Engineer: One glutamate on this target sits among largely hydrophobic helical side chains. The protein is a Death-on-curing family member from Methanomicrobiaceae, and the binder is a 63-residue miniprotein.

Target: MVDLTVKMIIEVQIHIIMASKHQEDERTEGLVRDYGTLDYLVDEMNYINDSCTKAALMLHGIASRHPFYQGNKRTALAIAEIILMLEGGWYIAAEDEAIDLYVREVACYQHDLNEVKCWLQKNCQKM

Starting binder: GRRLKFRLFVISPFLPMFHKEHSEAVEAGDKKLARESQQAIDMLDHGYEVTRQMLEEAQRAAQ

Backbone model:
């Protein structure tokens, strides 16, 4: 059972931004726009026992609420994948382009939390 | 292969985080946290190796 912290989420964002070659990512590592959202998401995980629902909460919450200035989509996906892996050895088995499109749709408010949970249930496979 | 490389990239920073958590839990006598952090390490090590094998197979198929 994994206890993700706000610090871990920020460190993942830093890791992603530091490796990025996108100009818009420059000097945005560790810059949090909305700490309250990160606190909320981590606290809400305490009330969830299902790993798919935890992953969906993070994917939806980080991608759609934009707690960072840059890297929200990549960070959301990274945290969701880590939860899935740690809590059952699951991975998202969809094609790269399908994952990219879906995460963009989530970031643009096109899917609610329940829809993200269902999408993960449909597309995950056991390692 | 972009997703497989990304997955390896993402797993990498968590391993030292959980190793540190495990070491601190052992030092503090927190047996539950030590067990949980070790389980996380074991799962990430497994996930890393499986993902690395998938990437190698995908790279071979692309040649």
């Amino acid at each position: 059972m994994v206890d993700l912290t706000v610090k871990m989420i920020i460190e993942v964002q830093i890791h992603i931004i530091m490796a990025s070659k996108h100009q818009e990512d420059e000097r945005t590592e560790g810059l949090v726009r909305d700490y309250g959202t990160l606190d909320y998401l981590v606290d809400e995980m305490n009330y969830i026992n299902d790993s798919c629902t935890k992953a969906a909460l993070m994917l939806h919450g980080i991608a759609s609420r934009h707690p960072f200035y840059q890297g929200n989509k990549r960070t959301a996906l990274a945290i969701a994948e880590i939860i899935l892996m740690l809590e059952g050895g699951w991975y998202i088995a969809a094609e790269d382009e399908a994952i990219d499109l879906y995460v963009r749709e989530v970031a643009c408010y096109q899917h609610d939390l329940n829809e993200v949970k269902c999408w993960l249930q449909k597309n995950c496979q056991k390692m | 292969g972009r997703r497989l490389k990304f997955r390896l990239f993402v797993i990498s920073p968590f391993l030292p985080m959980f190793h540190k958590e495990h070491s601190e839990a052992v030092e503090a006598g927190d047996k539950k946290l030590a067990r949980e952090s070790q389980q996380a390490i074991d799962m990430l090590d497994h996930g890393y190796e499986v993902t690395r094998q998938m990437l190698e197979e995908a790279q071979r198929a692309a040649q």

Analyst: That glutamate is the target's E81, which forms a salt bridge with binder R7. The binder's first helix makes most of the contacts, and its second adds a smaller patch. All structures and outcomes here are model predictions, untested by experiment.

Engineer: The first round is E36A, in the second helix. Does it favour binding or disfavour it?

Analyst: Neither, the predictions suggest. The glutamate only grazes target M1, and alanine only grazes target V2, so there is probably little to gain or lose here. E36 stays.

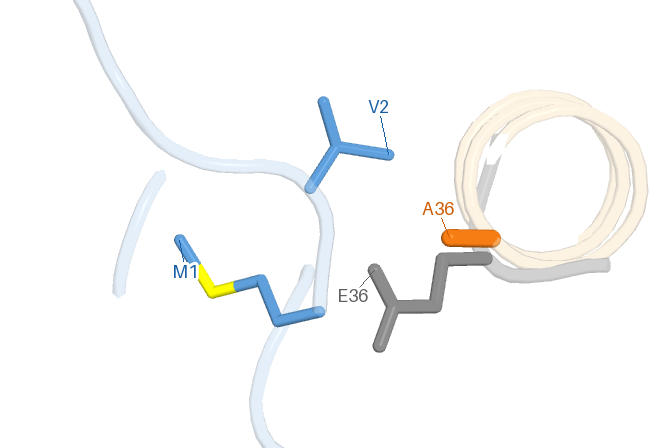
E36A near target M1 and V2, with the old side chain gray, the new one orange and target residues blue. The close-ups each come from a single predicted structure, whose polar contacts are dashed; the text follows the consensus of the predictions, so the two can differ.

Engineer: Does F18V, in the first helix, raise, lower or preserve binding?

Analyst: It is predicted to preserve it. The ring rests on target V2 and L86, while the smaller valine just brushes V2. Binder F14 shifts from target V12 to M8, and binder L44 loses target M85. The ring seems dispensable, but the change isn't adopted.

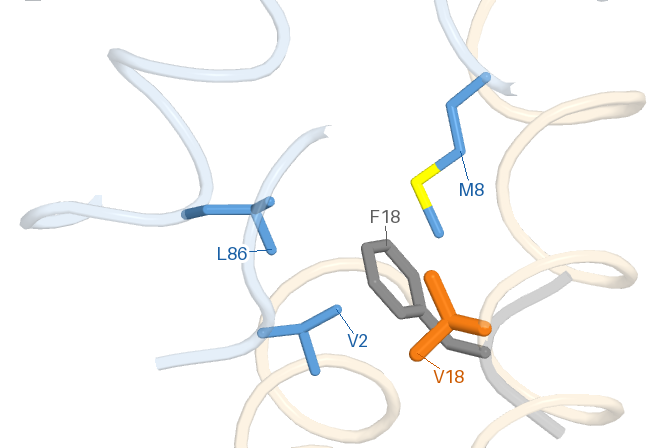
F18V with target V2, M8 and L86.

Engineer: Is the R7I variant a poorer binder than the working design?

Analyst: No, it is modelled as equivalent. Isoleucine keeps target Y91 but gives up M85 and the salt bridge to E81. Binder R3 leaves target L77 and D100 to pair with E81 and hydrogen-bond to the backbone of I92, which may compensate. R7 remains.

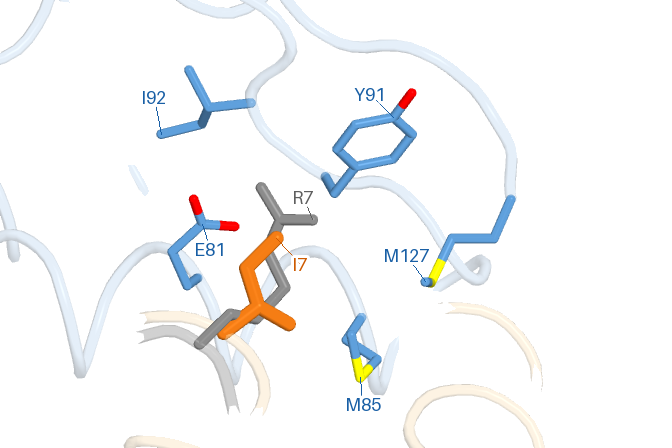
R7I with target E81, M85, Y91 and I92.

Engineer: Does F14W help or hurt?

Analyst: It hurts predicted binding. Phenylalanine lies against target V12 and I82, and tryptophan adds L4, M8 and I79. However, binder F6 loses target I16, and binder V10 loses I82 as L44 picks it up. The larger ring may disturb the fit of its neighbours, outweighing its extra contacts. The working design keeps F14.

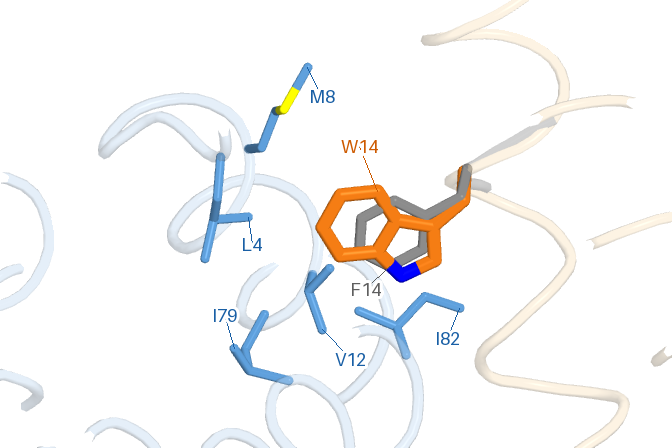
F14W among target L4, M8, V12, I79 and I82.

Engineer: What does R2K, at the start of the first helix, do to binding?

Analyst: It should preserve it, by the predictions. Lysine is also long and positive, and it retains both the salt bridge to target D100 and the backbone hydrogen bond to target D96. With no advantage either way, R2 stays.

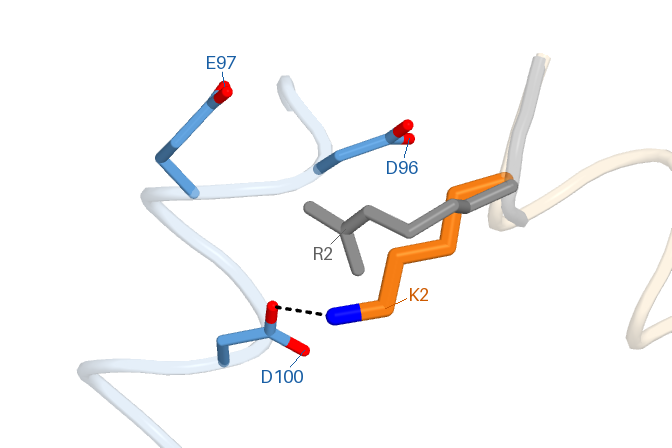
R2K beside target D96, E97 and D100.

Engineer: Does F9M make a poorer binder?

Analyst: No, an equivalent one in the model. F9 covers target H15, I16 and A19, with a backbone hydrogen bond to H15. Methionine keeps only the packing against H15 and I16, so an aromatic ring appears unnecessary here. The change is set aside.

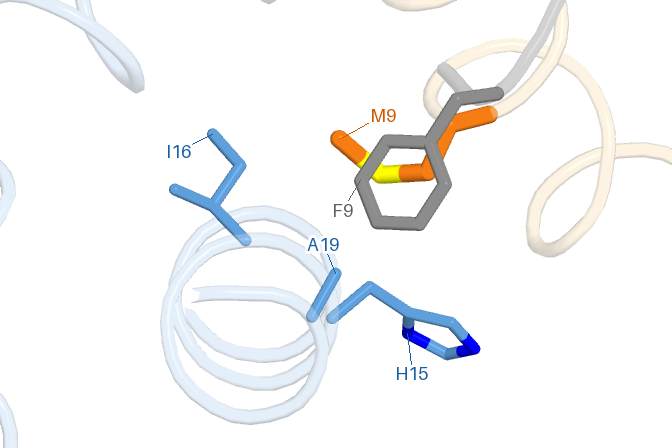
F9M with target H15, I16 and A19.

Engineer: Does R3M favour binding or disfavour it?

Analyst: The predictions say it favours it. Arginine lies across target L77 and I99, with a salt bridge to D100 and a backbone hydrogen bond to D96. Methionine drops those polar links and packs against L77, D96 and I99, while binder R2 now rests on D96 too. An uncharged residue may be easier to accommodate by this hydrophobic patch, especially as R2 already pairs with D100. R3M enters the working design.

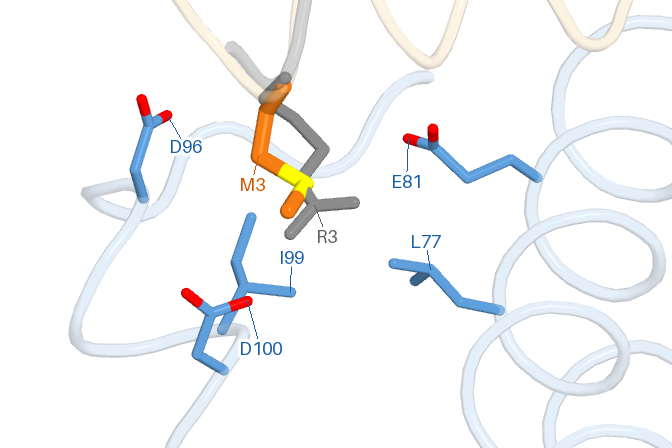
R3M with target L77, E81, D96, I99 and D100.

Engineer: With that in place, does P13I raise, lower or preserve binding?

Analyst: It raises predicted binding. Proline touches only target H15, whereas isoleucine reaches V12 as well. Binder M3 gains a backbone hydrogen bond to target D96, binder F9 loses its own to H15, and target I82 passes from binder V10 to L44. The added hydrophobic contact may help, as may removing proline, which cannot donate the backbone hydrogen bond a helix normally uses. P13I is carried forward.

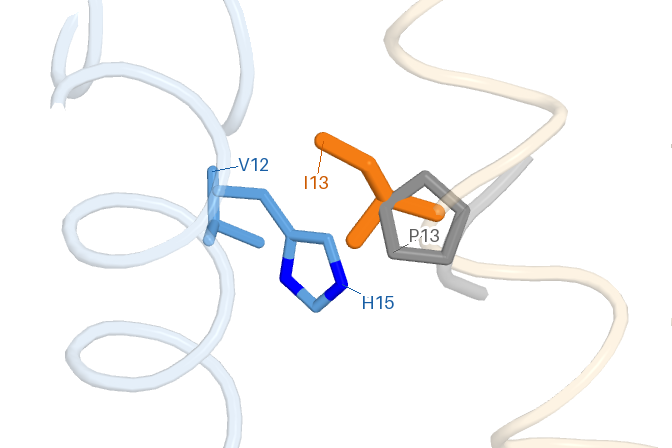
P13I against target V12 and H15.

Engineer: R2K comes up again, now alongside M3 and I13. Is this variant a poorer binder?

Analyst: No, it is expected to be equivalent. This time lysine keeps the backbone hydrogen bond to target D96, but loses the packing there and the salt bridge to D100. That bridge may therefore contribute little. R2 is retained.

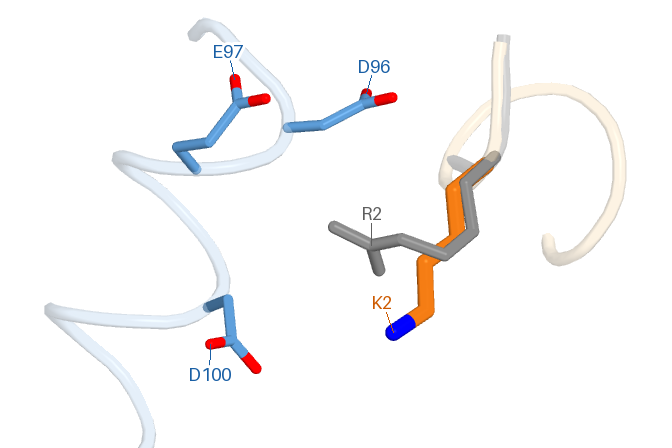
R2K with target D96, E97 and D100.

Engineer: Is E21I, further along the first helix, favourable or unfavourable?

Analyst: Neither, as modelled. Both side chains only skim target V2 and M8. Binder F14 and F18 gain contact with M8, and binder G1 makes a backbone hydrogen bond to target D96, without evident benefit. Position 21 is probably too peripheral for hydrophobicity to pay, and it remains glutamate.

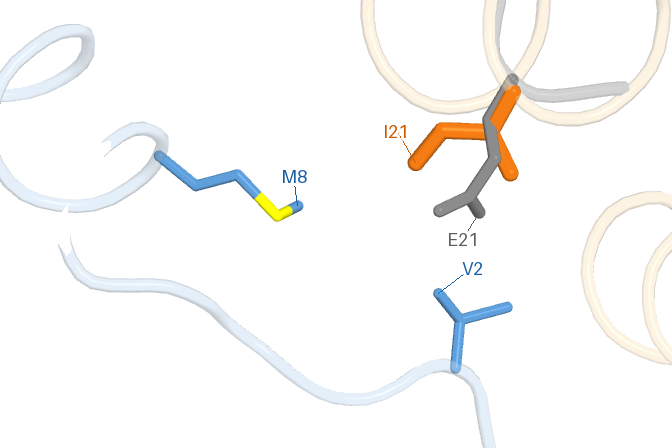
E21I near target V2 and M8.

Engineer: How does M43R, in the second helix, affect binding?

Analyst: Predicted binding holds steady. Methionine sits on target M85 and L86. Arginine loses M85, but still lies along L86 and hydrogen-bonds to its backbone, plausibly an even trade. M43 stays.

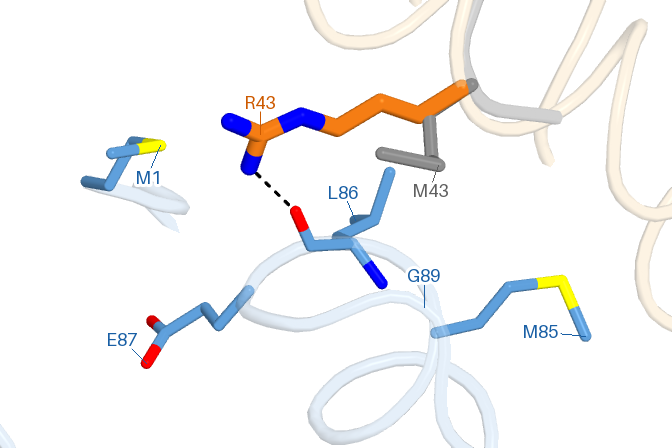
M43R with target M85, L86, E87 and G89.

Engineer: Is the M3N variant poorer than the working design?

Analyst: No, the two are computed to be comparable. In the working design, M3 touches target L77, E81 and I99. Asparagine keeps I99, gives up L77 and E81, and settles against target D96, adding hydrogen bonds to its side chain and backbone. Since a polar residue does as well, the earlier gain may owe more to removing arginine than to adding hydrophobicity. M3 is kept.

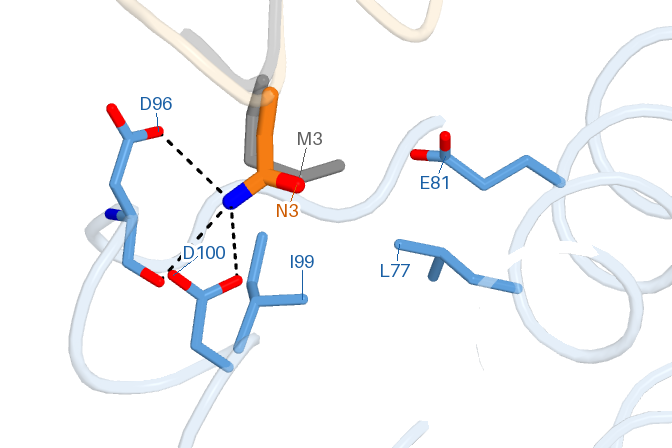
M3N with target L77, E81, D96 and I99.

Engineer: Does R7F favour binding or disfavour it?

Analyst: It strongly disfavours it in the predictions. By now R7 lies against target E81, M85 and Y91, salt-bridges to E81 and hydrogen-bonds to the backbone of I92. With phenylalanine, no reliable bound arrangement emerges, so there are no new contacts to read. Isoleucine was tolerated, but R3 was then available to pair with E81. Leaving that glutamate without a partner could be the trouble, as could the rigid ring. R7 stays.

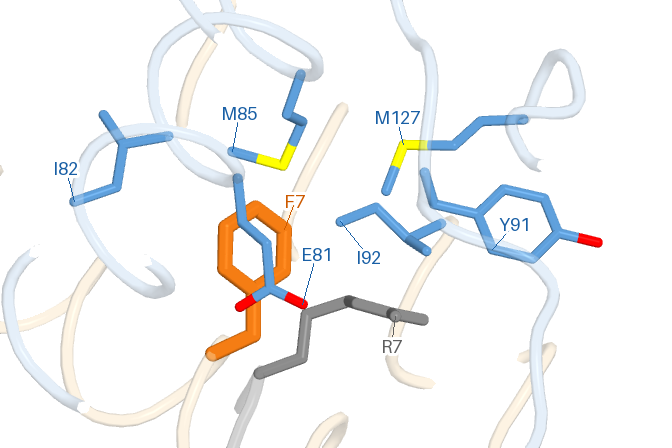
R7F with target E81, M85, Y91 and I92.

Engineer: Does E36D raise, lower or preserve binding?

Analyst: It preserves it, according to the model. Aspartate carries the same charge on a shorter side chain, and like glutamate it hardly meets target M1 and V2. As with alanine, the position seems too marginal to matter, and the change is left out.

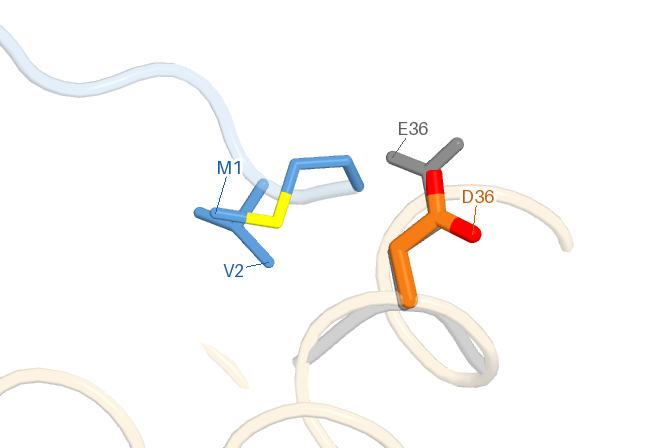
E36D near target M1 and V2.

Engineer: Does F18I give a poorer binder?

Analyst: No, its predicted binding is similar. The ring's packing on target V2 and L86 gives way to glancing contact with V2 and M8, and binder V10 takes over target I82 from L44. This agrees with the valine result: a smaller hydrophobic residue seems sufficient. F18 remains.

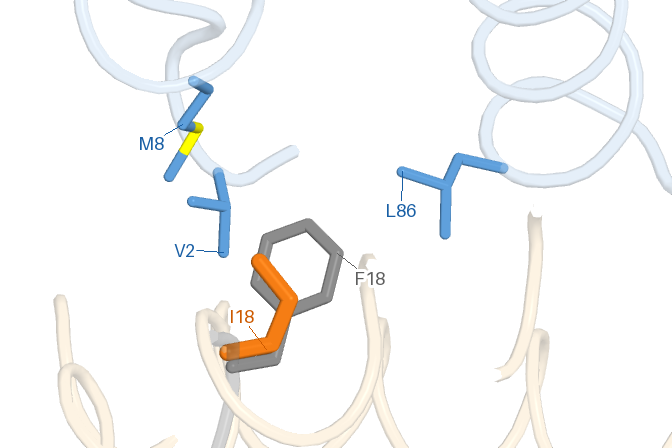
F18I with target V2, M8 and L86.

Engineer: Is M43F a help or a hindrance?

Analyst: Neither, going by the predictions. Phenylalanine keeps target L86 and trades M85 for G88 and G89. Methionine, arginine and phenylalanine all reach L86, which may be all this position needs to do. The working design keeps methionine.

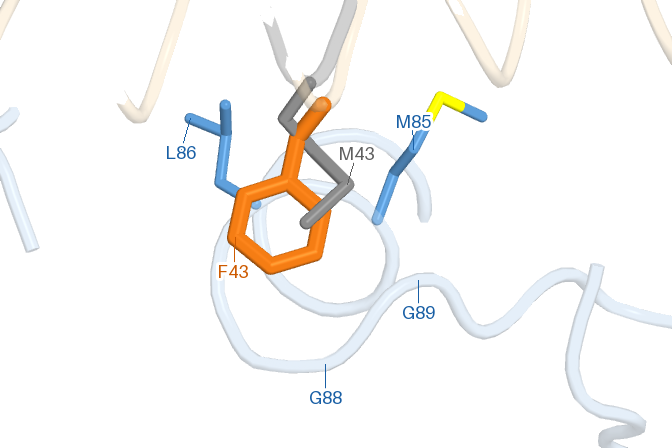
M43F with target M85, L86, G88 and G89.

Engineer: Does binding rise, fall or hold with F9I?

Analyst: It is predicted to hold. Phenylalanine spans target H15, I16 and A19, while isoleucine makes no consistent contact with the target. The contacts don't explain why that costs nothing, though methionine's result also suggests a forgiving position. F9 stays.

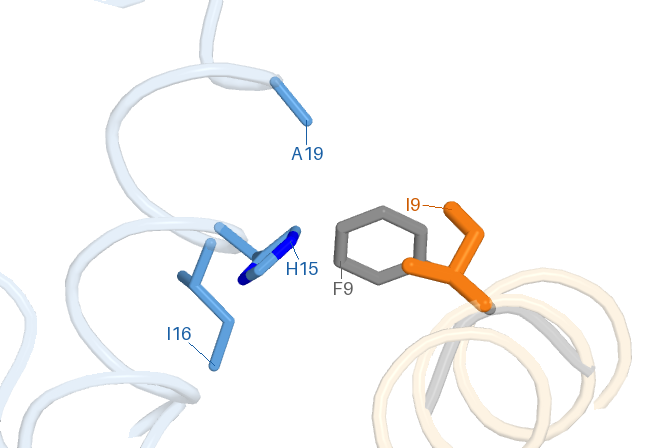
F9I with target H15, I16 and A19.

Engineer: Is I13V a poorer binder than the working design?

Analyst: No, an equivalent one as computed. Valine is a carbon shorter but still meets target V12 and H15. Both residues make that contact and both restore a normal helical backbone, so the two explanations for the gain over proline remain open. I13 is kept.

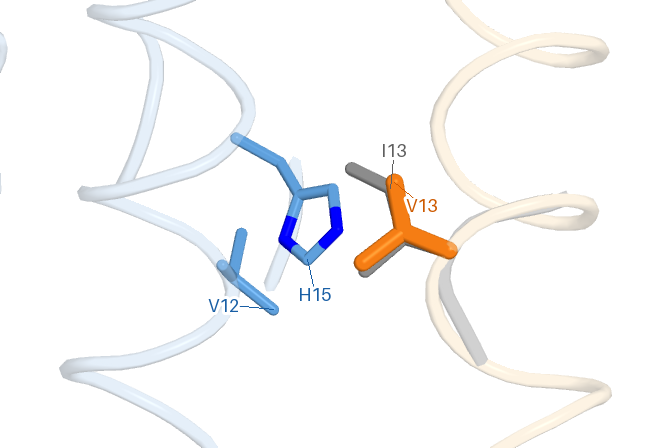
I13V against target V12 and H15.

Engineer: Which design comes out best overall?

Analyst: The one carrying R3M+P13I. It is predicted to bind better than the starting design, and its interface is modelled with confidence.

Final binder: GRMLKFRLFVISIFLPMFHKEHSEAVEAGDKKLARESQQAIDMLDHGYEVTRQMLEEAQRAAQ

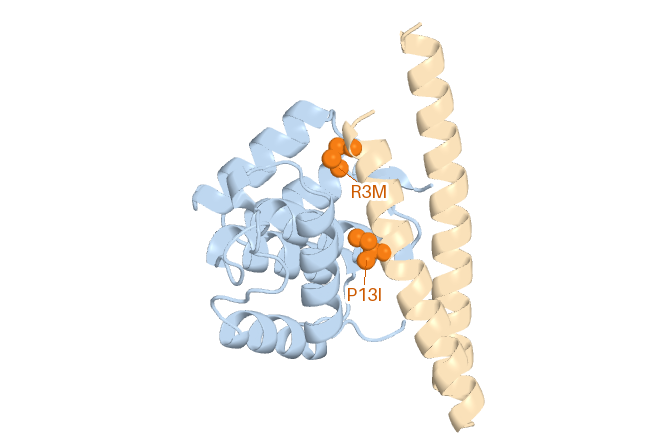
The final complex, with the target pale blue, the binder pale orange and the side chains that differ from the start as orange spheres.

Engineer: What does this target want from a binder?

Analyst: The predictions favour a helix presenting a hydrophobic face, with a positive partner for target E81. Binder R7 supplies that partner in the final design. Binder F6 covers target I16, R74, L77 and A78, while F14 fits against V12, I79 and I82. Binder V10, I11, M17, L44, V50 and M54 add packing, but they and F6 are never varied, so their importance is inferred from contacts alone.

At binder position 3, the predictions prefer an uncharged residue, either methionine against target L77 and I99 or asparagine bonding to D96. At 13 they prefer isoleucine or valine against target V12 and H15. Position 2 takes arginine or lysine, and 9, 18, 21, 36 and 43 tolerate the substitutions tried without gaining from them.

They argue against proline at 13, tryptophan at 14 and, above all, phenylalanine at 7 when no other positive side chain is placed to meet target E81.